Tuning an antibody Fv against a bacterial N-acetyltransferase

The starting design is an antibody Fv that sits across several strands of a bacterial N-acetyltransferase, reaching nearby loops and a helix. All structures and binding effects described here come from computation, not from laboratory measurement.

Target: MAENYELIDNKERHQYEFHVEKYTPRIEYIKSINGEIFLTHTEVPAGLGGRGIGSQLVEKTLQDIERQQLRLVPLCPFIAGYIHKHPEWRRIVLRGVHV

Starting design: VH: EVQLVESGGGLVQPDGSLRLSCAVSGYTINVLNSINWIRQTPGKGLEWVASVLFGSYLAYNPSVKGRITISRDGSKNTFYLQMNSLRAEDTAVYYCAKTDYGGGRWGMDVWGQGTLVTVSS VL: DIQLTQSPSSLSASVGDRVTITCRASKSVTGIGNKDLNWYQQKPGRAPKLLIYAASNLESGVPSRFSGSGSGTHFTLTISSLQPEDFATYYCQQGRPPYLTFGQGTKVEIK

Backbone model:
Amino acid sequence: MAENYELIDNKERHQYEFHVEKYTPRIEYIKSINGEIFLTHTEVPAGLGGRGIGSQLVEKTLQDIERQQLRLVPLCPFIAGYIHKHPEWRRIVLRGVHV
Amino acid sequence: EVQLVESGGGLVQPDGSLRLSCAVSGYTINVLNSINWIRQTPGKGLEWVASVLFGSYLAYNPSVKGRITISRDGSKNTFYLQMNSLRAEDTAVYYCAKTDYGGGRWGMDVWGQGTLVTVSS
Amino acid sequence: DIQLTQSPSSLSASVGDRVTITCRASKSVTGIGNKDLNWYQQKPGRAPKLLIYAASNLESGVPSRFSGSGSGTHFTLTISSLQPEDFATYYCQQGRPPYLTFGQGTKVEIK
């Protein structure tokens, strides 16, 4: 049974994160001045494996990116793989970037 | 064949200025690429100086903050390292190197031959 | 910032020896699906050459006696049977944007 976690945009550390028990699973990003967001690194602590936390983090991150009307560059292979399995998210990927 | 050629090195007086160039041929630098400046003092290790990430985002080693500016010549394939207020510790060979984030190869796969900067005392 | 410390700083070994070089990071450089740790070889008077990317993947044209392993904060480069042409300095490097960091280097001398 997957719990529903609150997405936190930690602007000081440039990362999306959840606070889960003692752990902080996260997606690190770089934002350009041109409305592009580069997702560079995904970390889900080993103690949280098998709970669907990584996929929920990605989905909520992509939802927030879409709400902000940012253009996504998914450099992190985990996120690129998520989009491959969920190709509807290609609609927010920067034009010319193949996923 | 992808090639990177550095130029603009030479002898310069302390507190002087110098502009290095990195000309990229055989490939157009895009959002999935970075151009990185790496320097090496003779007989010492490699030190990252600055990068143009993702074709346009500027990143700097904190140790060079305020003295060094990296830029790209418009949309062209030439990249510059402007160095001001030069000091003896800036004496080094300066390399440019390309990263390609696409395809999962996040190392610097293509390097130039380097250009020597000597700051005389 | 992620600091990288290599061990040893230098070594001397004979042709045919197994050589292992360690790189330790101040913070984890691994995530889901990627390990942002690279190894370079640099011969005197030459630019560095990419040897291993993503901790363990051999760059095209690199002899199979080179291998890389590790995760988290601990990584190794191994030369299974040292050859005379392996005289060089080896650097680890983390490439996670926005900052790049090199280890201090390990000089390998053949005797």
């Amino acid at each position: 049974m997957a719990e529903n976690y609150e997405l936190i945009d930690n602007k000081e550390r440039h990362q999306y994160e959840f606070h889960v028990e003692k752990y902080t699973p996260r997606i690190e990003y770089i934002k350009s001045i041109n409305g592009e967001i580069f997702l560079t690194h995904t970390e889900v602590p080993a103690g949280l494996g098998g709970r669907g936390i990584g996929s929920q983090l990605v989905e909520k991150t992509l939802q927030d990116i879409e709400r902000q009307q940012l253009r996504l560059v998914p450099l992190c292979p985990f996120i690129a793989g998520y989009i491959h399995k969920h190709p509807e998210w290609r609609r927010i990927v920067l034009r010319g970037v193949h996923v | 064949e992808v090639q990177l050629v550095e130029s603009g090195g030479g002898l310069v007086q302390p507190d002087g200025s110098l502009r290095l160039s990195c000309a990229v041929s055989g490939y157009t630098i895009n959002v999935l690429n970075s151009i990185n400046w790496i320097r090496q003092t003779p007989g010492k290790g490699l030190e990252w100086v600055a990068s143009v990430l993702f074709g346009s985002y500027l990143a700097y080693n904190p140790s060079v903050k305020g003295r060094i500016t990296i830029s790209r010549d418009g949309s062209k394939n030439t990249f510059y390292l402007q160095m001001n207020s030069l000091r003896a510790e800036d004496t080094a060979v300066y390399y440019c190197a390309k990263t390609d984030y696409g395809g999962g190869r996040w190392g610097m796969d293509v390097w130039g031959q380097g250009t020597l900067v000597t700051v005389s005392s | 910032d992620i600091q990288l410390t290599q061990s040893p700083s230098s070594l001397s070994a004979s042709v045919g020896d197994r050589v292992t070089i360690t790189c330790r990071a101040s913070k984890s450089v691994t995530g889901i699906g990627n390990k942002d740790l690279n190894w370079y070889q640099q011969k005197p008077g030459r630019a560095p050459k990419l040897l291993i990317y993503a901790a363990s993947n051999l760059e095209s044209g690199v002899p199979s006696r080179f291998s890389g392993s590790g995760s988290g904060t601990h990584f190794t480069l191994t030369i299974s049977s040292l050859q005379p042409e392996d005289f060089a300095t080896y650097y680890c490097q983390q490439g996670r944007p926005p900052y790049l960091t090199f280890g201090q280097g390990t000089k390998v001398e053949i005797k």

Numbering is sequential along each chain. VH supplies a hydrophobic surface: its Val31 rests on target Phe38 and Leu94, and its Phe54 spans target Ile30, Phe38 and Leu75. VH Tyr57 also meets target Ile30, while VH Tyr101 and Trp106 lean on target Leu75.

VL Ile32 makes a backbone-to-backbone hydrogen bond with target Thr42 and nestles against target Thr42, Val44 and Phe78. VL Asn34 meets target Pro77, and VL Pro98 meets target Ile30. VL Arg96 forms a salt bridge with target Glu28 and both lies against and hydrogen-bonds to target His41, close to the like-charged target Arg26.

Each trial mutates the baseline, the best design so far.

Problem: What does VH p.Tyr57Asn/p.Trp106Gly with VL p.Gly31Ser/p.Ile32Ala do?

Solution: Predicted binding is much weaker, with no reliable pose. Three large side chains that cover target Ile30, Leu75 and Phe78 shrink together, so lost hydrophobic packing is a likely cause. The baseline stays.

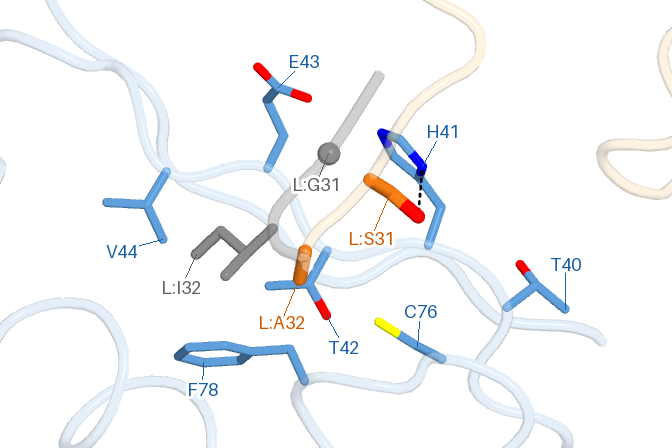
VL p.Gly31Ser/p.Ile32Ala near target Thr42, Val44 and Phe78, with old side chains gray, new ones orange and target residues blue. In every panel, a dashed line is a polar contact in that particular model; the text goes by what most predictions agree on, which may be fewer bonds.

Problem: How does VH p.Phe54Trp/p.Tyr57Phe/p.Tyr101Thr with VL p.Gly33Lys fare?

Solution: It is a far poorer predicted binder and cannot be placed confidently. Tryptophan may crowd the patch around target Phe38, while threonine takes a ring away from target Leu75.

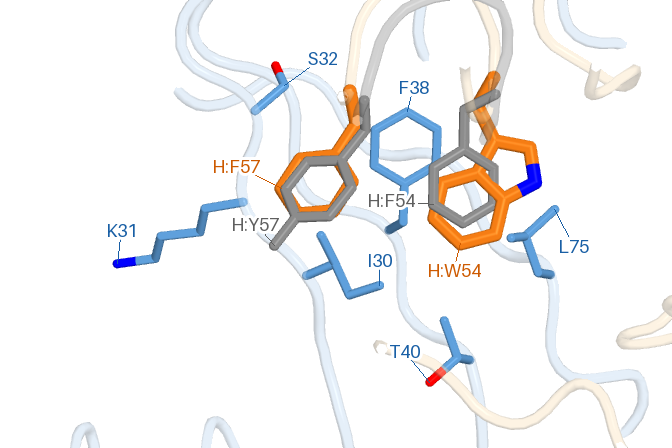
VH p.Phe54Trp/p.Tyr57Phe beside target Ile30, Phe38 and Leu75.

Problem: What about VL p.Ser28Lys/p.Thr30His, both in CDR-L1?

Solution: Predicted affinity decreases sharply, and the pose becomes uncertain. VL Ser28 has no consistent contact and VL Thr30 only grazes target His41 and Glu43, so the contacts do not explain the loss.

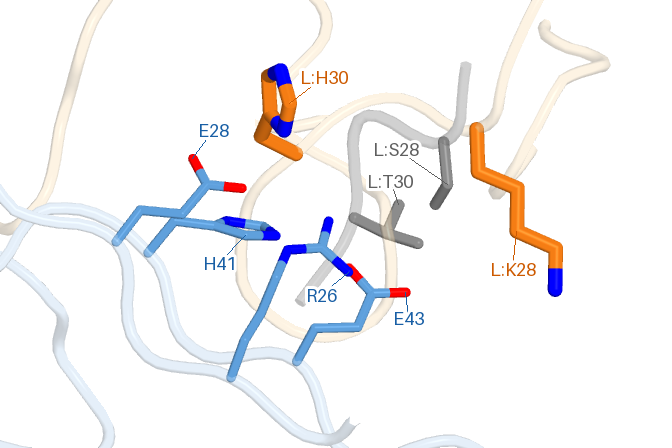
VL p.Ser28Lys/p.Thr30His, overlaid on the baseline pose near target His41 and Glu43.

Problem: What follows from VH p.Phe54Trp/p.Trp106Leu with VL p.Asn34Leu/p.Pro97Tyr?

Solution: The set is predicted to be very harmful, leaving no dependable complex. Two rings on target Leu75 are replaced, and losing a proline may loosen CDR-L3, but no single cause is isolated.

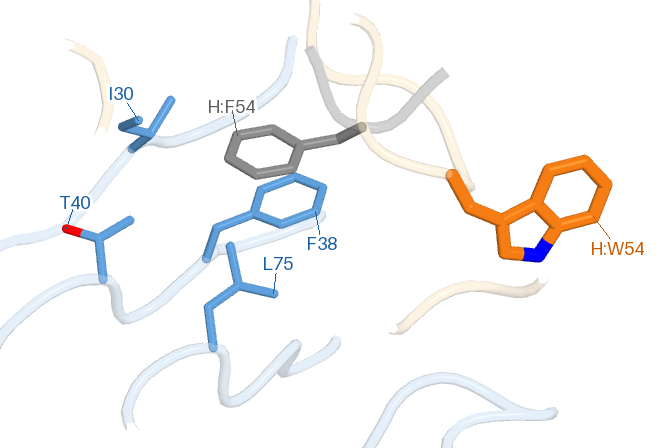
VH p.Phe54Trp among target Ile30, Phe38, Thr40 and Leu75.

Problem: How does VH p.Phe54Ala with VL p.Gly31Gln/p.Asn34Asp/p.Arg96Lys compare?

Solution: Predicted binding is far weaker, without a settled pose. Alanine probably cannot fill the space that VH Phe54 occupies between target Ile30, Phe38 and Leu75, though the VL mutations may contribute.

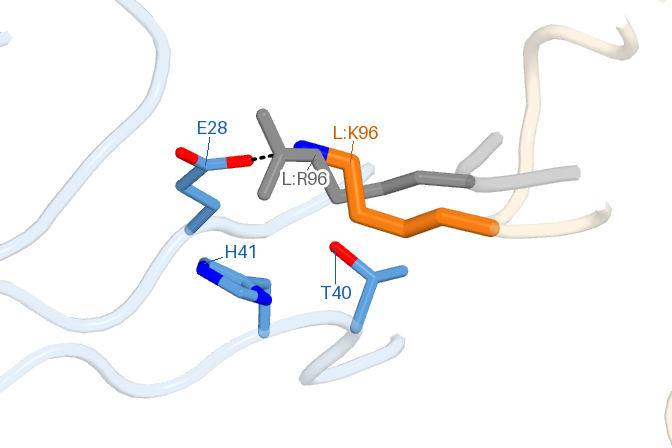
VL p.Arg96Lys near target Glu28, Thr40 and His41.

Problem: What happens with VH p.Leu32Phe and VL p.Gly33His?

Solution: Predicted affinity decreases greatly, and placement is unreliable. VH Leu32 only brushes target Val73 and Leu75, as VL Gly33 does target Pro77. Light contact may not mean there is room for a ring.

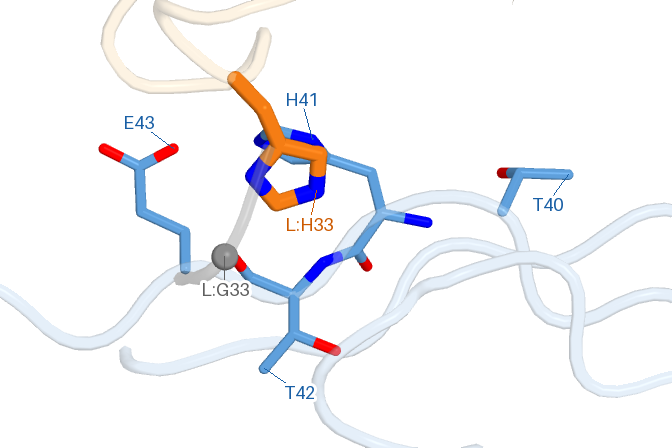
VL p.Gly33His, overlaid on the baseline pose near target His41 and Thr42.

Problem: What does VL p.Val29Ile/p.Arg96Lys do?

Solution: The pair is predicted to be harmless, about level with the baseline, and is not kept. Lysine retains the salt bridge to target Glu28 and the packing against target His41 but loses the hydrogen bond, suggesting that charge matters more than that bond. VL Ile29 skims target His41, and VH Trp106 gains contact with target Thr40.

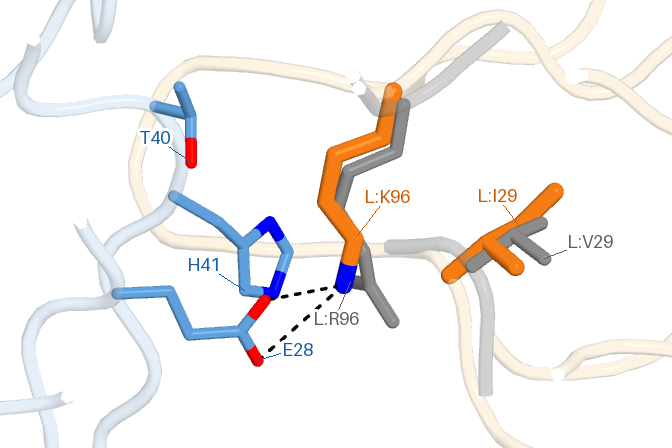
VL p.Val29Ile/p.Arg96Lys with target Glu28, Thr40 and His41.

Problem: How does VH p.Val31Ala/p.Tyr101Asp fare?

Solution: This is a much poorer predicted binder, with no trustworthy pose. Alanine offers less surface to target Phe38 and Leu94, and aspartate brings charge to where a ring meets hydrophobic target Leu75. Either could be costly.

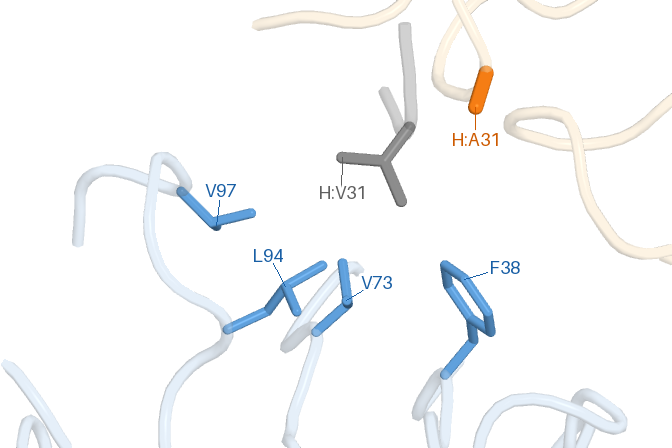
VH p.Val31Ala, overlaid on the baseline pose near target Phe38 and Leu94.

Problem: What comes of VH p.Phe54Ile with VL p.Ile32Leu?

Solution: Predicted binding is weaker. VL Leu32 keeps the backbone hydrogen bond and the packing, whereas VH Ile54 only grazes target Phe38, Val73 and Val97. VH Val31 also loses its hold on target Phe38. The VH mutation seems the likelier cause, despite a new hydrogen bond from VH Ser56 to target Glu36.

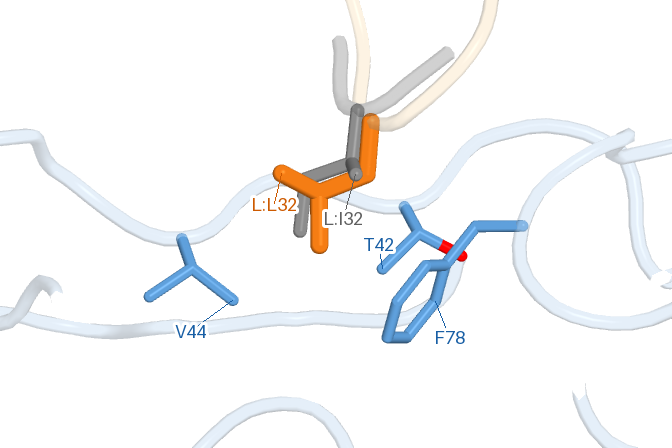
VL p.Ile32Leu beside target Thr42, Val44 and Phe78.

Problem: What about VH p.Leu32Met/p.Phe54Leu with VL p.Asn34Phe/p.Arg96Val?

Solution: Predicted affinity decreases steeply, and no clear pose emerges. Valine cannot replace the salt bridge from VL Arg96 to target Glu28, one plausible cause among these mutations.

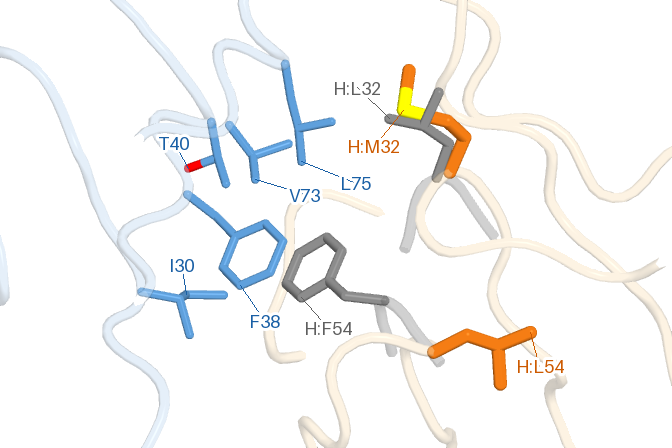
VH p.Leu32Met/p.Phe54Leu, overlaid on the baseline pose near target Phe38, Val73 and Leu75.

Problem: How does VH p.Trp106Gly with VL p.Arg96Tyr compare?

Solution: Predicted binding is much weaker, with placement uncertain. CDR-H3 loses a ring that covers target Leu75, and CDR-L3 loses the charge facing target Glu28. Both losses may matter.

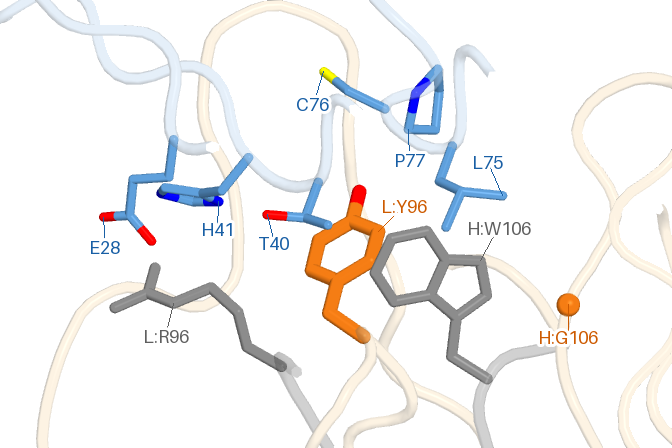
VH p.Trp106Gly and VL p.Arg96Tyr with target Glu28, His41 and Leu75.

Problem: What does VH p.Tyr57Arg with VL p.Gly31Leu/p.Asn34Gln/p.Arg96Asn do?

Solution: Together they are predicted to be very harmful, and the pose is unresolved. Positive charge appears at a position facing hydrophobic target Ile30 and disappears opposite acidic target Glu28, probably a mismatch at both.

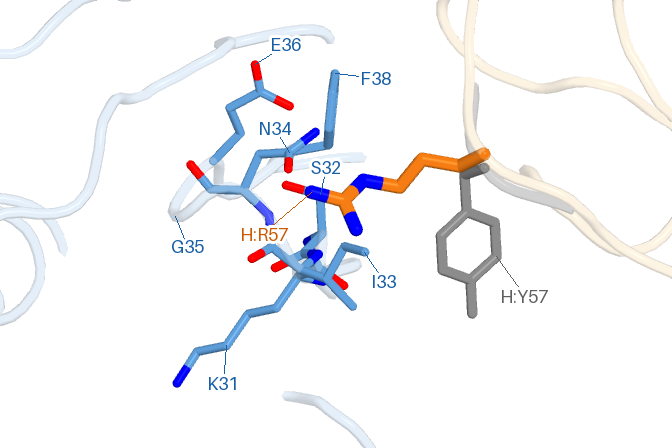
VH p.Tyr57Arg, overlaid on the baseline pose near target Ser32, Glu36 and Phe38.

Problem: What happens with VH p.Trp106Phe and VL p.Thr30Tyr?

Solution: The variant is a far poorer predicted binder, lacking a reliable pose. Phenylalanine may cover target Leu75 less well than tryptophan, or a ring may fit badly at VL position 30, near target His41.

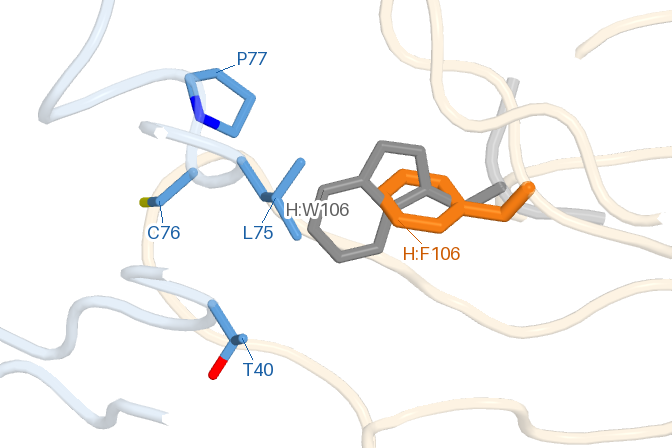
VH p.Trp106Phe near target Thr40, Leu75 and Pro77.

Problem: How does VH p.Tyr57Phe with VL p.Val29Leu/p.Thr30Asn/p.Gly33Asp fare?

Solution: Predicted affinity decreases, so the starting design remains the baseline. The contacts do not show why: VH Phe57 still meets target Ile30, and VL Asp33 adds packing against target Phe78 and a hydrogen bond to its backbone.

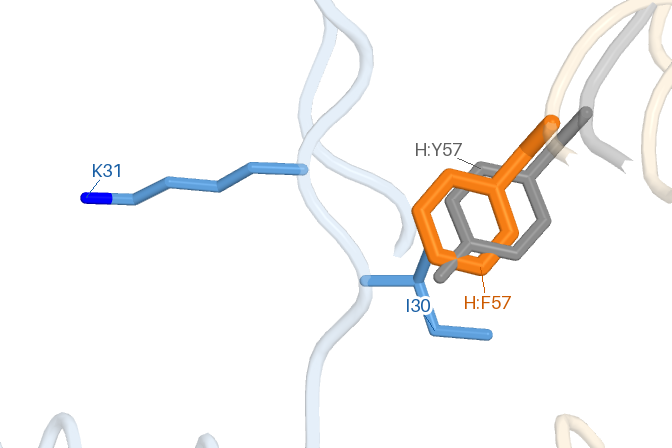
VH p.Tyr57Phe beside target Ile30 and Lys31.

Problem: What follows from VH p.Phe54Leu with VL p.Asp36Tyr?

Solution: Predicted binding is stronger, and both mutations enter the baseline. VL Asp36 has no stable contact, but the longer tyrosine reaches target His41, offering a ring to pack and a hydroxyl to hydrogen-bond. VH Leu54 keeps target Phe38 and Leu75, although it and VL Pro98 both lose their packing against target Ile30. VL Arg96 gives up its hydrogen bond to target His41. The tyrosine plausibly outweighs these losses, but it is not tested alone.

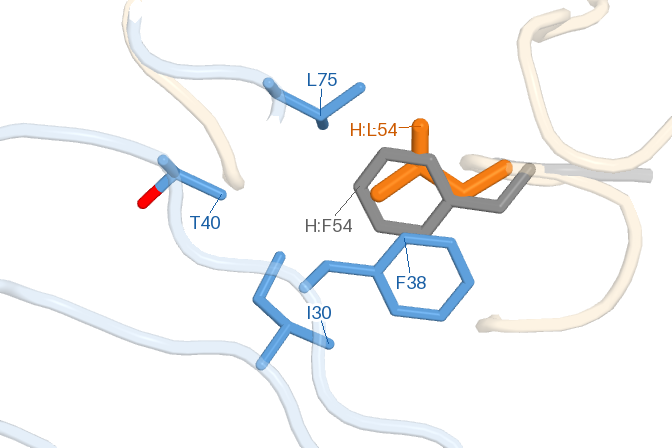
VH p.Phe54Leu among target Ile30, Phe38, Thr40 and Leu75.

Problem: What about VH p.Val31Thr with VL p.Thr30Ser/p.Gly31Leu/p.Tyr36Phe?

Solution: Predicted binding is far weaker than the new baseline's, with no dependable pose, and the set is dropped. Phenylalanine lacks the hydroxyl to bond with target His41, threonine adds polarity beside target Phe38 and Leu94, and leucine may crowd CDR-L1.

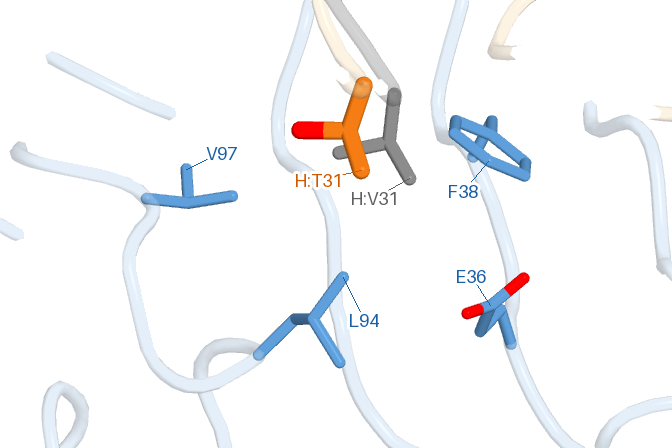
VH p.Val31Thr, overlaid on the baseline pose near target Phe38 and Leu94.

Problem: How does VH p.Leu54Phe/p.Ala59Ser with VL p.Asn34Gln/p.Arg96Lys compare?

Solution: It is a better predicted binder and becomes the baseline. The restored VH Phe54 regains target Ile30, a possible source of the gain, though no mutation is isolated. VL Gln34 keeps target Pro77, VL Lys96 keeps target Glu28 and His41, and VH Ser59 makes no lasting contact.

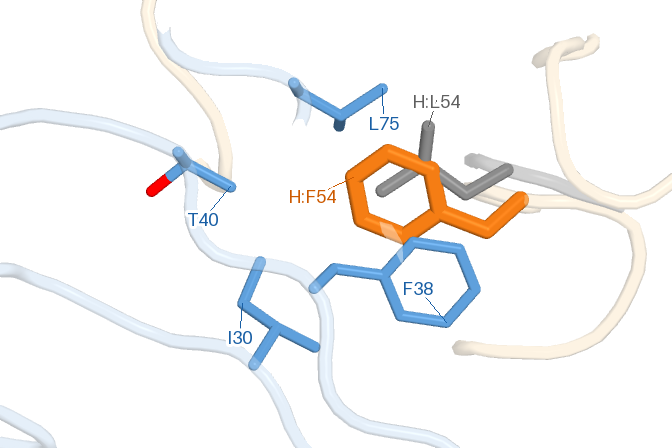
VH p.Leu54Phe among target Ile30, Phe38, Thr40 and Leu75.

That design is the best overall, carrying VH p.Ala59Ser and VL p.Asn34Gln/p.Asp36Tyr/p.Arg96Lys relative to the start. Its predicted binding is much stronger than the starting design's, although confidence in the modelled interface is moderate.

Final design: VH: EVQLVESGGGLVQPDGSLRLSCAVSGYTINVLNSINWIRQTPGKGLEWVASVLFGSYLSYNPSVKGRITISRDGSKNTFYLQMNSLRAEDTAVYYCAKTDYGGGRWGMDVWGQGTLVTVSS VL: DIQLTQSPSSLSASVGDRVTITCRASKSVTGIGQKYLNWYQQKPGRAPKLLIYAASNLESGVPSRFSGSGSGTHFTLTISSLQPEDFATYYCQQGKPPYLTFGQGTKVEIK

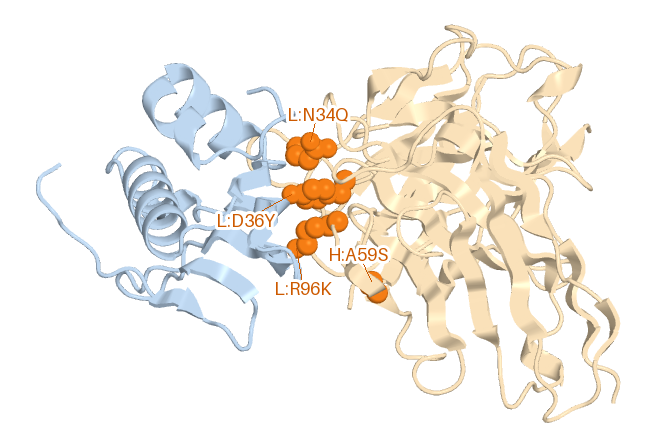
The final complex, with the target pale blue, the binder pale orange and side chains that differ from the start as orange spheres.

For this target, the predictions favor broad hydrophobic cover from VH: Val31, Phe54, Tyr57 and Trp106 spread over the target patch formed by Ile30, Phe38, Leu75 and Leu94. At VH position 54, phenylalanine spans the patch well, and leucine is workable alongside VL Tyr36.

From VL, they favor an aliphatic residue at position 32 with its backbone paired to target Thr42, an amide at 34 against target Pro77, and lysine or arginine at 96 opposite target Glu28. Both improved designs have VL Tyr36, which in the final one hydrogen-bonds to target His41 and the backbone of target Thr40.

The predictions disfavor tiny or charged replacements for the hydrophobic contacts, replacing VH Trp106, a neutral residue at VL position 96, and added bulk at VL positions 30, 31 and 33. Every trial combines mutations, so these preferences are inferred from patterns across variants.